# Side-chain edits in a minibinder against a Kribbella acetyltransferase

The target is a RimJ/RimL family protein N-acetyltransferase from Kribbella.

Target sequence: MFRRFAVEPGLIGLDWGGFRDAQKAARDFEEDGFLADDHGKLMVDERGKAAGFVVWTAGSFDEITTYWEIGISLLPEFRGRGIGWRAQKMLTEYLFLHTPVQRIQAATHPENKAEQRSLEKAGFQLEGVIRACEFRAGEYRDGYLYSRLRTDPPVLTTPA

Starting binder sequence: SEMSLTPYIPGGNAPPAQQIIELKMFIEEMEQKVKEGRFTERHKEKVRKAKARAEKMLRENKNLTEEQREQLRDVIRKADILLAQ

The two are predicted to dock like this:
């Protein structure tokens, strides 16, 4: 079910690289005994209304050092209102508080200027371009990779 | 701030608010596929299933608010438009 509604635009690890699907992650869990609780999802609530969700999934470059890949999806009526960067900031703070990871990352499309600005406001830095990382509509597309480290300077909040 | 992150409940016993947002996001994705010329018969099959789930919720869930009922009716209306593609 999770994948039936979030398959296309996700920057979560299951869609990272363009060819994975939700059913593959479920199959890998059952075959390898890998528990799905290395993935997580929270609802974004804006003033009592369900606005979207945030997700995270584990990744590793060296098979032993875990980082989180995060993603966000908002309903159209909740976009462009500052909700995205606040949700990304909250999720990042939650993950740094409750897990020992040094690194959290997110990728977005070069055309998605709204998410790029949102990630920047949430304290992420553009790290580079993931070339040809997503197969979509018969073409390979690039992704912009953003990251935030636990040791990065804190995100300054705007005064009320 | 009035924004918060709240638990996600996996599976078929998820709260109505969560099920409705998932249906709404699926519909938006299908609408985008139509705009991009990528909407297929397999996508139509999935839209039929999403519509049936929204209809079942309206029929069977006695605890829906009026706002939630309107959201489900909107999902069904948009699904019908997609199925006419």

All structures and effects on binding described here are computed predictions, not measurements.

## Step 1: R53I

The interaction made by the R53I variant is predicted to keep about the strength of the starting design. In the binder's second helix, Arg53 has no lasting contact with the target. Isoleucine rests against target Leu14, and in a shifted pose binder Lys46 forms a salt bridge with target Glu8. These additions bring no clear benefit, so the starting sequence remains the working design.

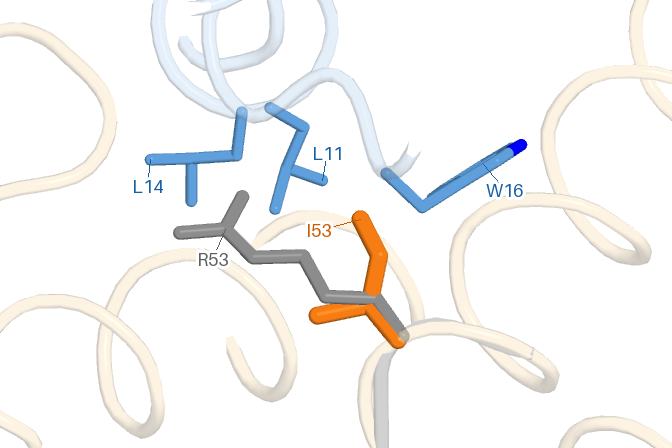
R53I, with the old binder overlaid on the new pose, showing the old side chain in gray, the new one in orange and target Leu11, Leu14 and Trp16 in blue. In every panel, a dashed line is a polar contact in that particular model; only those that persist from model to model count as bonds in the text.

## Step 2: M25Y

Taken on its own, M25Y appears to disfavor binding in the prediction. Met25, in the binder's first helix, lies across target Gly52, Phe53, Ser73, Leu74 and Leu75. Tyrosine gains a hydrogen bond to Ser73, but the binder shifts and the ring packs only against Phe53 and Ser73. A rigid ring probably follows this surface less well than flexible methionine, which stays.

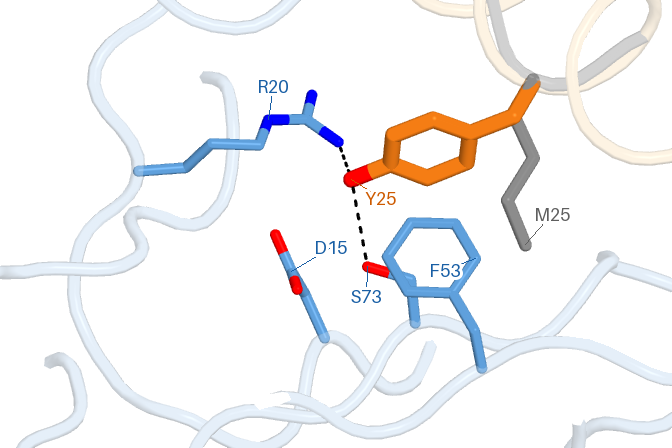
M25Y near target Asp15, Arg20, Phe53 and Ser73, with the old binder overlaid on the new pose.

## Step 3: G11L

For this binder, G11L is predicted to hinder binding. Position 11 lies in the loop before the first helix, and neither residue holds a contact with the target, so contacts do not explain the loss. The loop may need a backbone shape that glycine adopts more easily. Gly11 is retained.

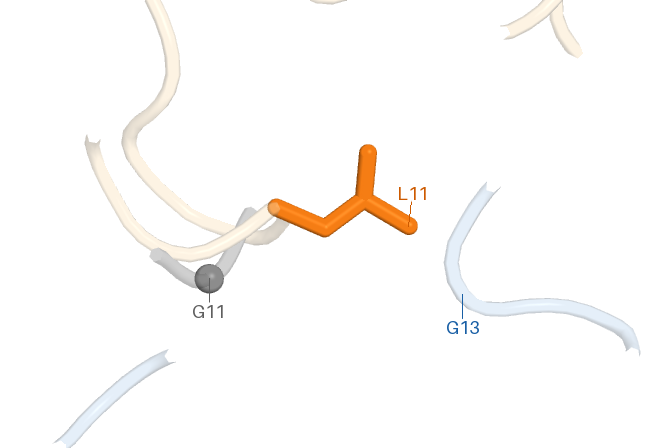
G11L near target Gly13, with the old binder overlaid on the new pose.

## Step 4: E22K

The modelled interaction of the E22K variant loses strength against the working design. Glu22, in the binder's first helix, only grazes target Lys41, while lysine brushes target Phe34 and Phe53 in a shifted pose. Reversing the charge may turn a weak attraction to Lys41 into repulsion, although such faint contacts are thin evidence. The edit is dropped.

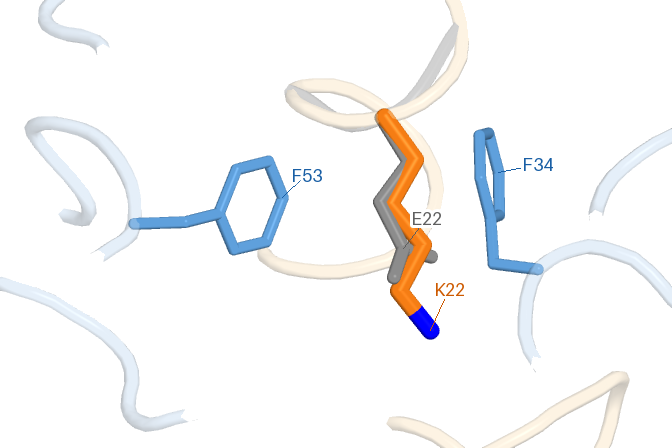
E22K near target Phe34 and Phe53, with the old binder overlaid on the new pose.

## Step 5: E28R

By itself, E28R appears binding-neutral in the prediction. Further along the binder's first helix, Glu28 packs against target Pro76 and forms a salt bridge with target Arg79. Arginine keeps the proline contact as the pose shifts, but puts a positive charge near Arg79. That this costs so little suggests the salt bridge contributes little overall. The working design is unchanged.

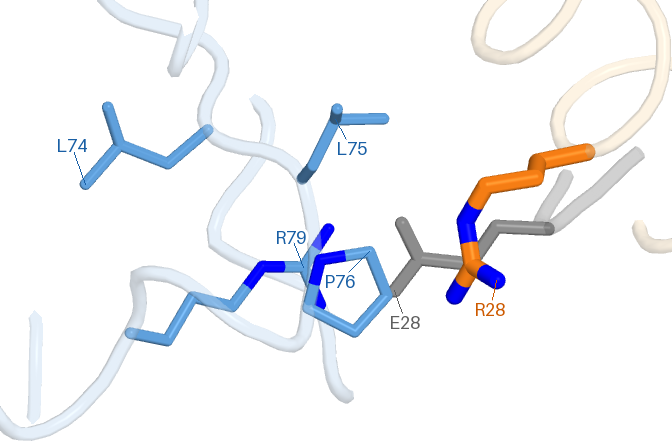
E28R beside target Leu74, Leu75, Pro76 and Arg79.

## Step 6: I21Y

For this binder, I21Y is predicted to hinder binding severely. Ile21, in the first helix, sits in a nonpolar patch formed by target Met43, Ala50, Ala51, Gly52 and Leu75. The variant cannot be placed reliably on the target, so its contacts are unknown. Plausibly, the patch cannot accommodate a long side chain ending in a hydroxyl that needs a hydrogen-bond partner. The edit is discarded.

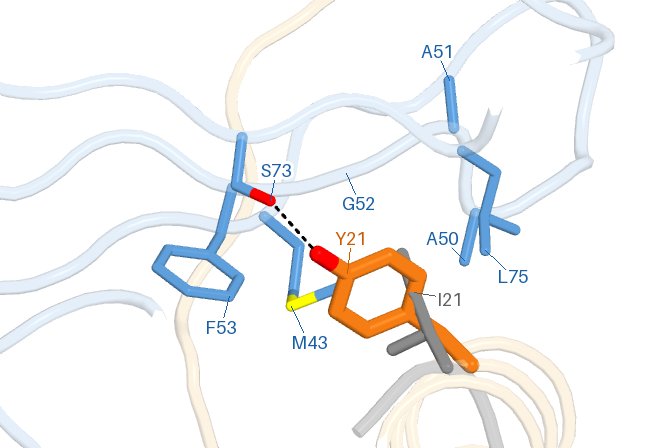
I21Y with target residues including Met43, Ala50, Gly52 and Leu75.

## Step 7: S4N and L5A

The predicted interaction of the variant carrying S4N and L5A loses a great deal of strength against the working design. Both positions lie in the binder's strand. Ser4 makes a backbone hydrogen bond with target Asp45, and Leu5 nestles among target Leu42, Val44, Val54, Met90 and Leu91.

No dependable pose emerges for the variant. Alanine is too short to reproduce leucine's packing, which makes L5A the likelier cause, but the edits are not separated. Neither is kept.

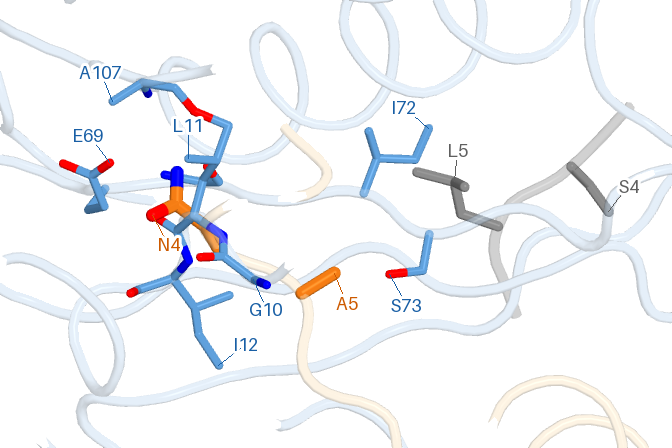
S4N and L5A, with the variant overlaid on the earlier pose and target residues including Leu11, Ile12, Ile70 and Ile72 drawn.

## Step 8: I21L

Taken on its own, I21L is predicted to favor binding. Leucine keeps the first helix in contact with target Met43, Ala50, Gly52 and Leu75, and trades target Ala51 for Phe53. The two side chains match in size and nonpolar character, but leucine branches farther from the backbone. That shape may fit the patch better, and it generally suits a helix. I21L enters the working design.

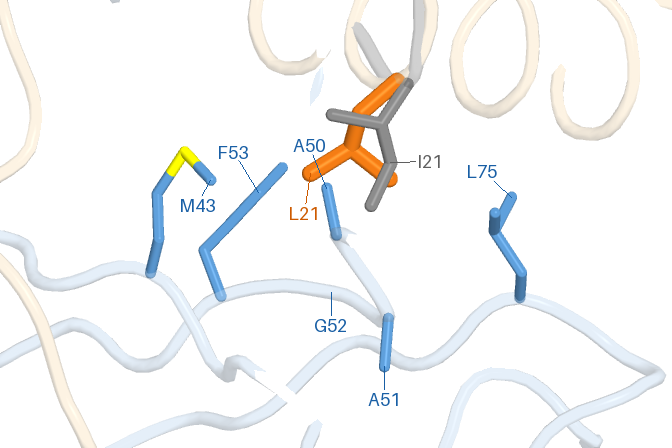
I21L among target Met43, Ala50, Ala51, Gly52, Phe53 and Leu75, with the old binder overlaid on the new pose.

## Step 9: Y8V and L21F

For this binder, Y8V and L21F together are computed to be about binding-neutral. In the loop after the binder's strand, Tyr8 lies against target Lys41 and Met43, whereas valine meets target Phe53. Binder Phe21 has the same partners as Leu21.

As the pose shifts, binder Glu36 gains a backbone hydrogen bond with target Ala137, and binder Arg38 a salt bridge with target Glu134. Binder Met25 loses target Leu74, and binder Glu67 loses its salt bridge with target Lys49. Gains and losses may cancel. A ring can apparently fit at position 21, at least alongside Y8V, which hints that the hydroxyl was the difficulty in step 6. Neither edit is carried forward.

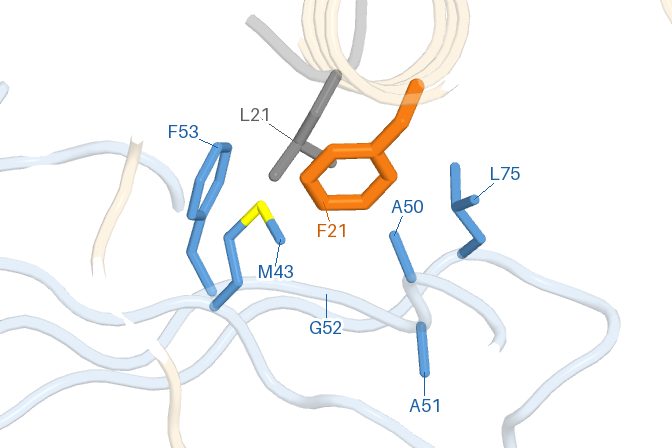
L21F among target Met43, Ala50, Ala51, Gly52, Phe53 and Leu75.

## Step 10: E2H

The E2H variant's predicted interaction keeps roughly the strength of the working design. Just before the binder's strand, Glu2 leans on target Arg47, and their backbones share a hydrogen bond. Histidine preserves both contacts and adds a further hydrogen bond to Arg47. The backbone pairing, which either residue can supply, probably matters more than the side chain. Glu2 stays.

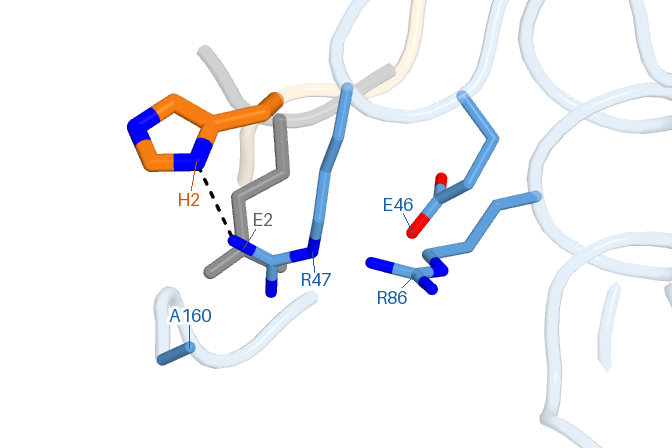
E2H with target Glu46, Arg47, Arg86 and Ala160.

## Step 11: M3R

On its own, M3R appears to disfavor binding in the modelled complex. Met3 reaches from the binder's strand to target Val44, Ile83, Arg86, Ala87 and Met90. Arginine leaves this largely nonpolar site for a salt bridge with target Glu46, close to the positive charges of target Arg47 and Arg86. The pose shifts, and binder Glu2 loses its backbone bond to Arg47. The new ion pair seems poor compensation for the lost packing, and Met3 is retained.

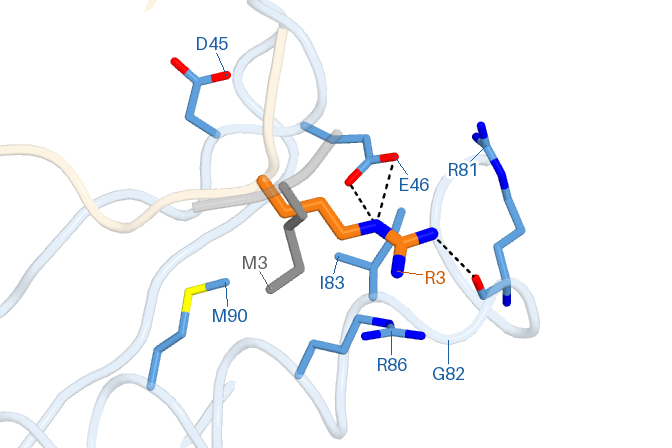
M3R with target residues including Glu46, Ile83, Arg86 and Met90.

## Step 12: K24R and R38T

For this binder, K24R and R38T together are predicted to help binding. In the first helix, Arg24 does what lysine did, packing against target Leu75 and forming a salt bridge with target Glu77. In the following loop, binder Arg38 pairs with target Asp15 in the working design. Threonine gives up that salt bridge and only skims target Ala137.

Arginine's broad charged group may engage Glu77 better, or releasing Asp15 may let the binder settle more favorably. Neither edit can be credited alone, and both join the working design.

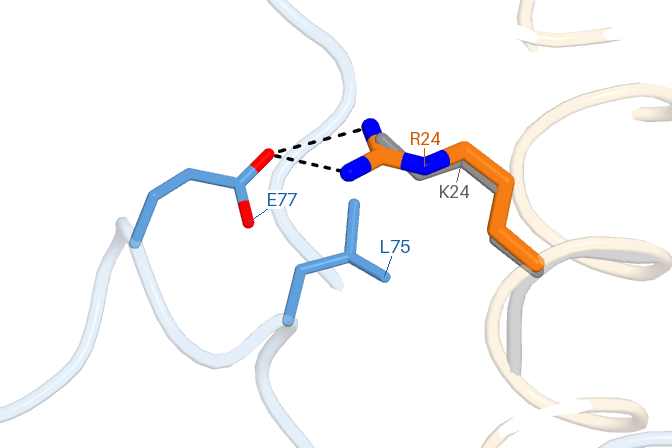
K24R beside target Leu75 and Glu77, with the old binder overlaid on the new pose.

## Step 13: M25I

The interaction made by the M25I variant is expected to stay about as strong as that of the working design. In a shifted pose, isoleucine keeps methionine's contacts with target Phe53, Ser73 and Leu75 but loses Gly52 and Leu74. Set beside the tyrosine of step 2, this suggests that the site suits an aliphatic side chain that still reaches Leu75. The binder keeps Met25.

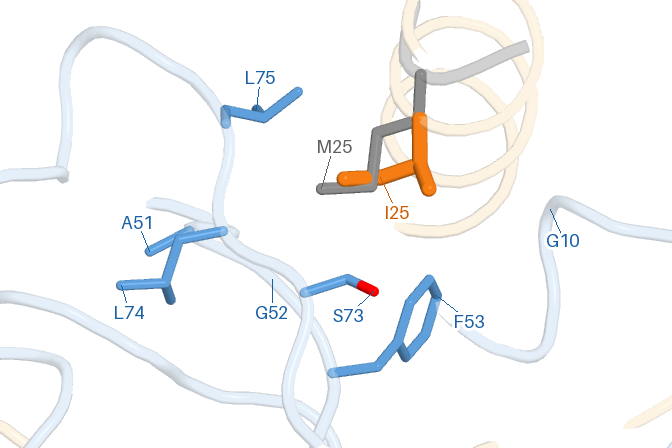
M25I with target residues including Phe53, Ser73, Leu74 and Leu75.

## Step 14: Q18V

Taken alone, Q18V is predicted to disfavor binding strongly. Early in the binder's first helix, Gln18 lies against target Met43 and Phe53. Valine instead meets target Ala50 and Gly52, and the binder adopts a different pose. The short, branched side chain may lack the reach to hold the original arrangement, despite being more hydrophobic. The edit is discarded.

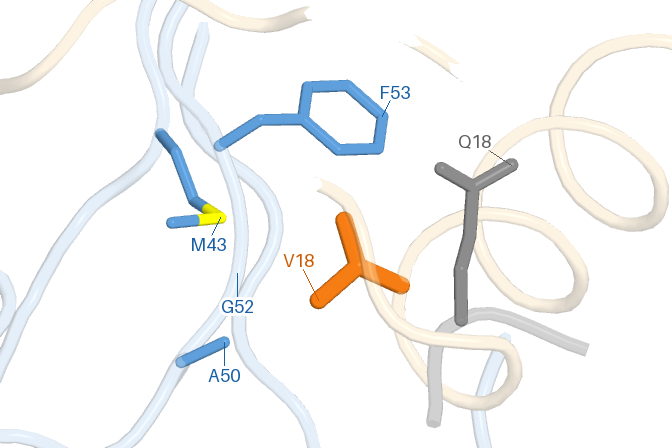
Q18V with target Met43, Ala50, Gly52 and Phe53.

## Step 15: F26W and R53L

For this binder, the combination of F26W and R53L is modelled as roughly binding-neutral. Neither Phe26 in the first helix nor Arg53 in the second holds a stable contact with the target. After a shift in pose, Trp26 rests on target Leu11, Leu53 lightly touches target Leu14, and binder Glu22 meets target Gly10. As in step 1, added contact with this stretch of the target brings no evident gain. Both edits are left out.

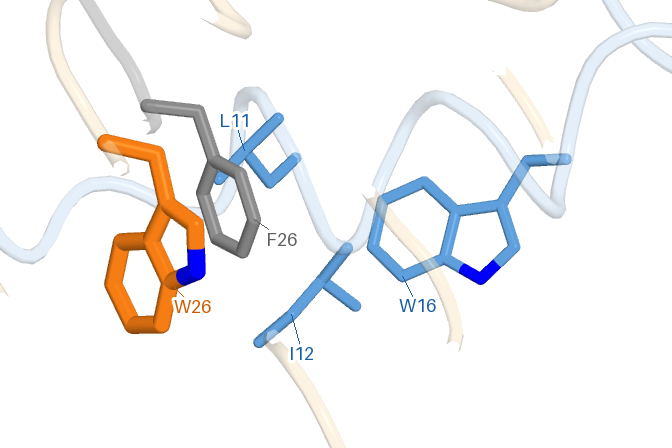
F26W near target Leu11, Ile12 and Trp16.

## Step 16: E28V

The computed interaction of the E28V variant gains strength over the working design. Valine keeps the first helix packed against target Pro76 and forgoes the salt bridge with target Arg79. Glutamate and arginine performed alike here in step 5, so the sign of the charge seems unimportant. A compact nonpolar group may cover the proline ring without the cost of drawing a charge partly out of water. E28V is carried forward.

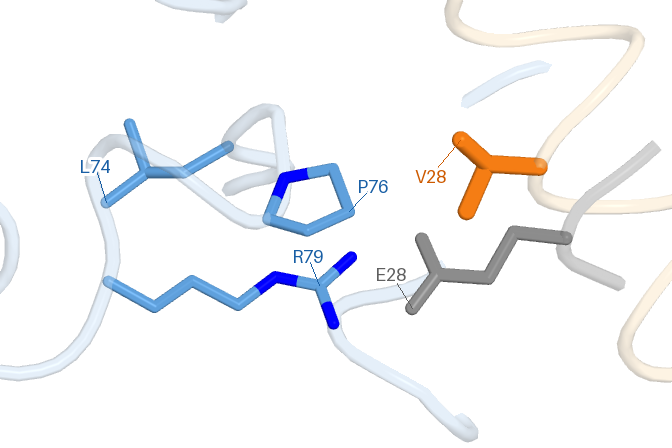
E28V beside target Leu74, Pro76 and Arg79.

## Step 17: L5F

Taken on its own, L5F appears binding-neutral in the prediction. From the binder's strand, phenylalanine keeps leucine's contacts with target Leu42, Val44, Val54, Met90 and Leu91, and also reaches target Ala87. The pocket seems to have room for the ring without rewarding the extra bulk. Leu5 stays.

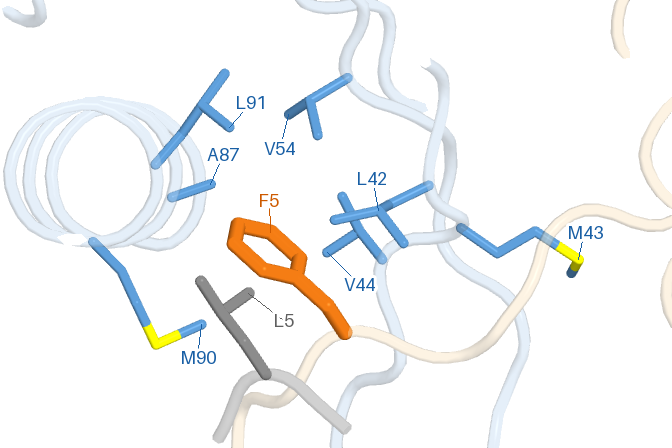
L5F among target residues including Leu42, Val44, Val54, Ala87, Met90 and Leu91.

## The final design

The best design overall is the one from step 16, carrying I21L, K24R, E28V and R38T. It is predicted to bind far better than the starting design, and its interface is modelled with confidence.

Final binder sequence: SEMSLTPYIPGGNAPPAQQILELRMFIVEMEQKVKEGTFTERHKEKVRKAKARAEKMLRENKNLTEEQREQLRDVIRKADILLAQ

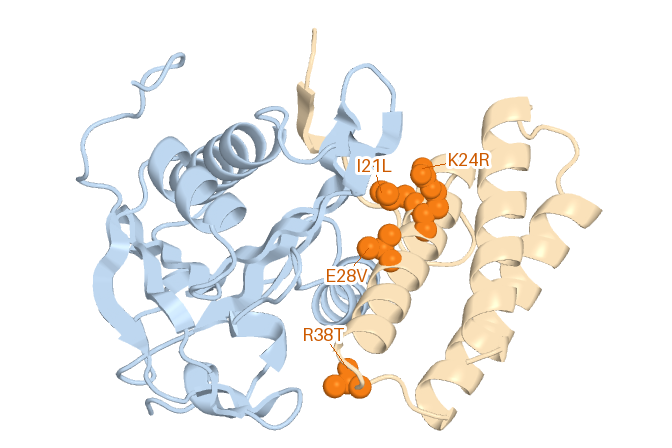
The final complex, with the target in pale blue, the binder in pale orange and the side chains that differ from the start as orange spheres.

## What this target wants from a binder

The predictions favor an interface carried by a short strand and one face of a helix. Binder positions 2, 4 and 6 pair through their backbones with target Arg47, Asp45 and Met43. Between them, positions 3 and 5 do best with substantial nonpolar side chains that fill the site around target Val44 and Met90: methionine at 3, and leucine or phenylalanine at 5.

On the binder's first helix, the predictions favor glutamine at 18 against target Met43, leucine at 21 against target Phe53 and Leu75, and methionine or isoleucine at 25 against target Ser73 and Leu75. Valine at 28 suits target Pro76 better than the charged alternatives tried. Arginine at 24, paired with target Glu77, is favored in combination with threonine at 38. In the final model, binder Glu2, Glu36 and Glu67 also form salt bridges with target Arg47, Arg136 and Lys49, respectively, though none is shown to be essential.

The predictions disfavor tyrosine at binder position 21 or 25, arginine at 3, lysine at 22, valine at 18, leucine in place of the loop's Gly11, and S4N combined with L5A. Extra contacts with target Leu11 and Leu14 bring no clear return. Across these variants, well-fitted nonpolar packing is generally a better guide to predicted binding than an added hydrogen bond or salt bridge.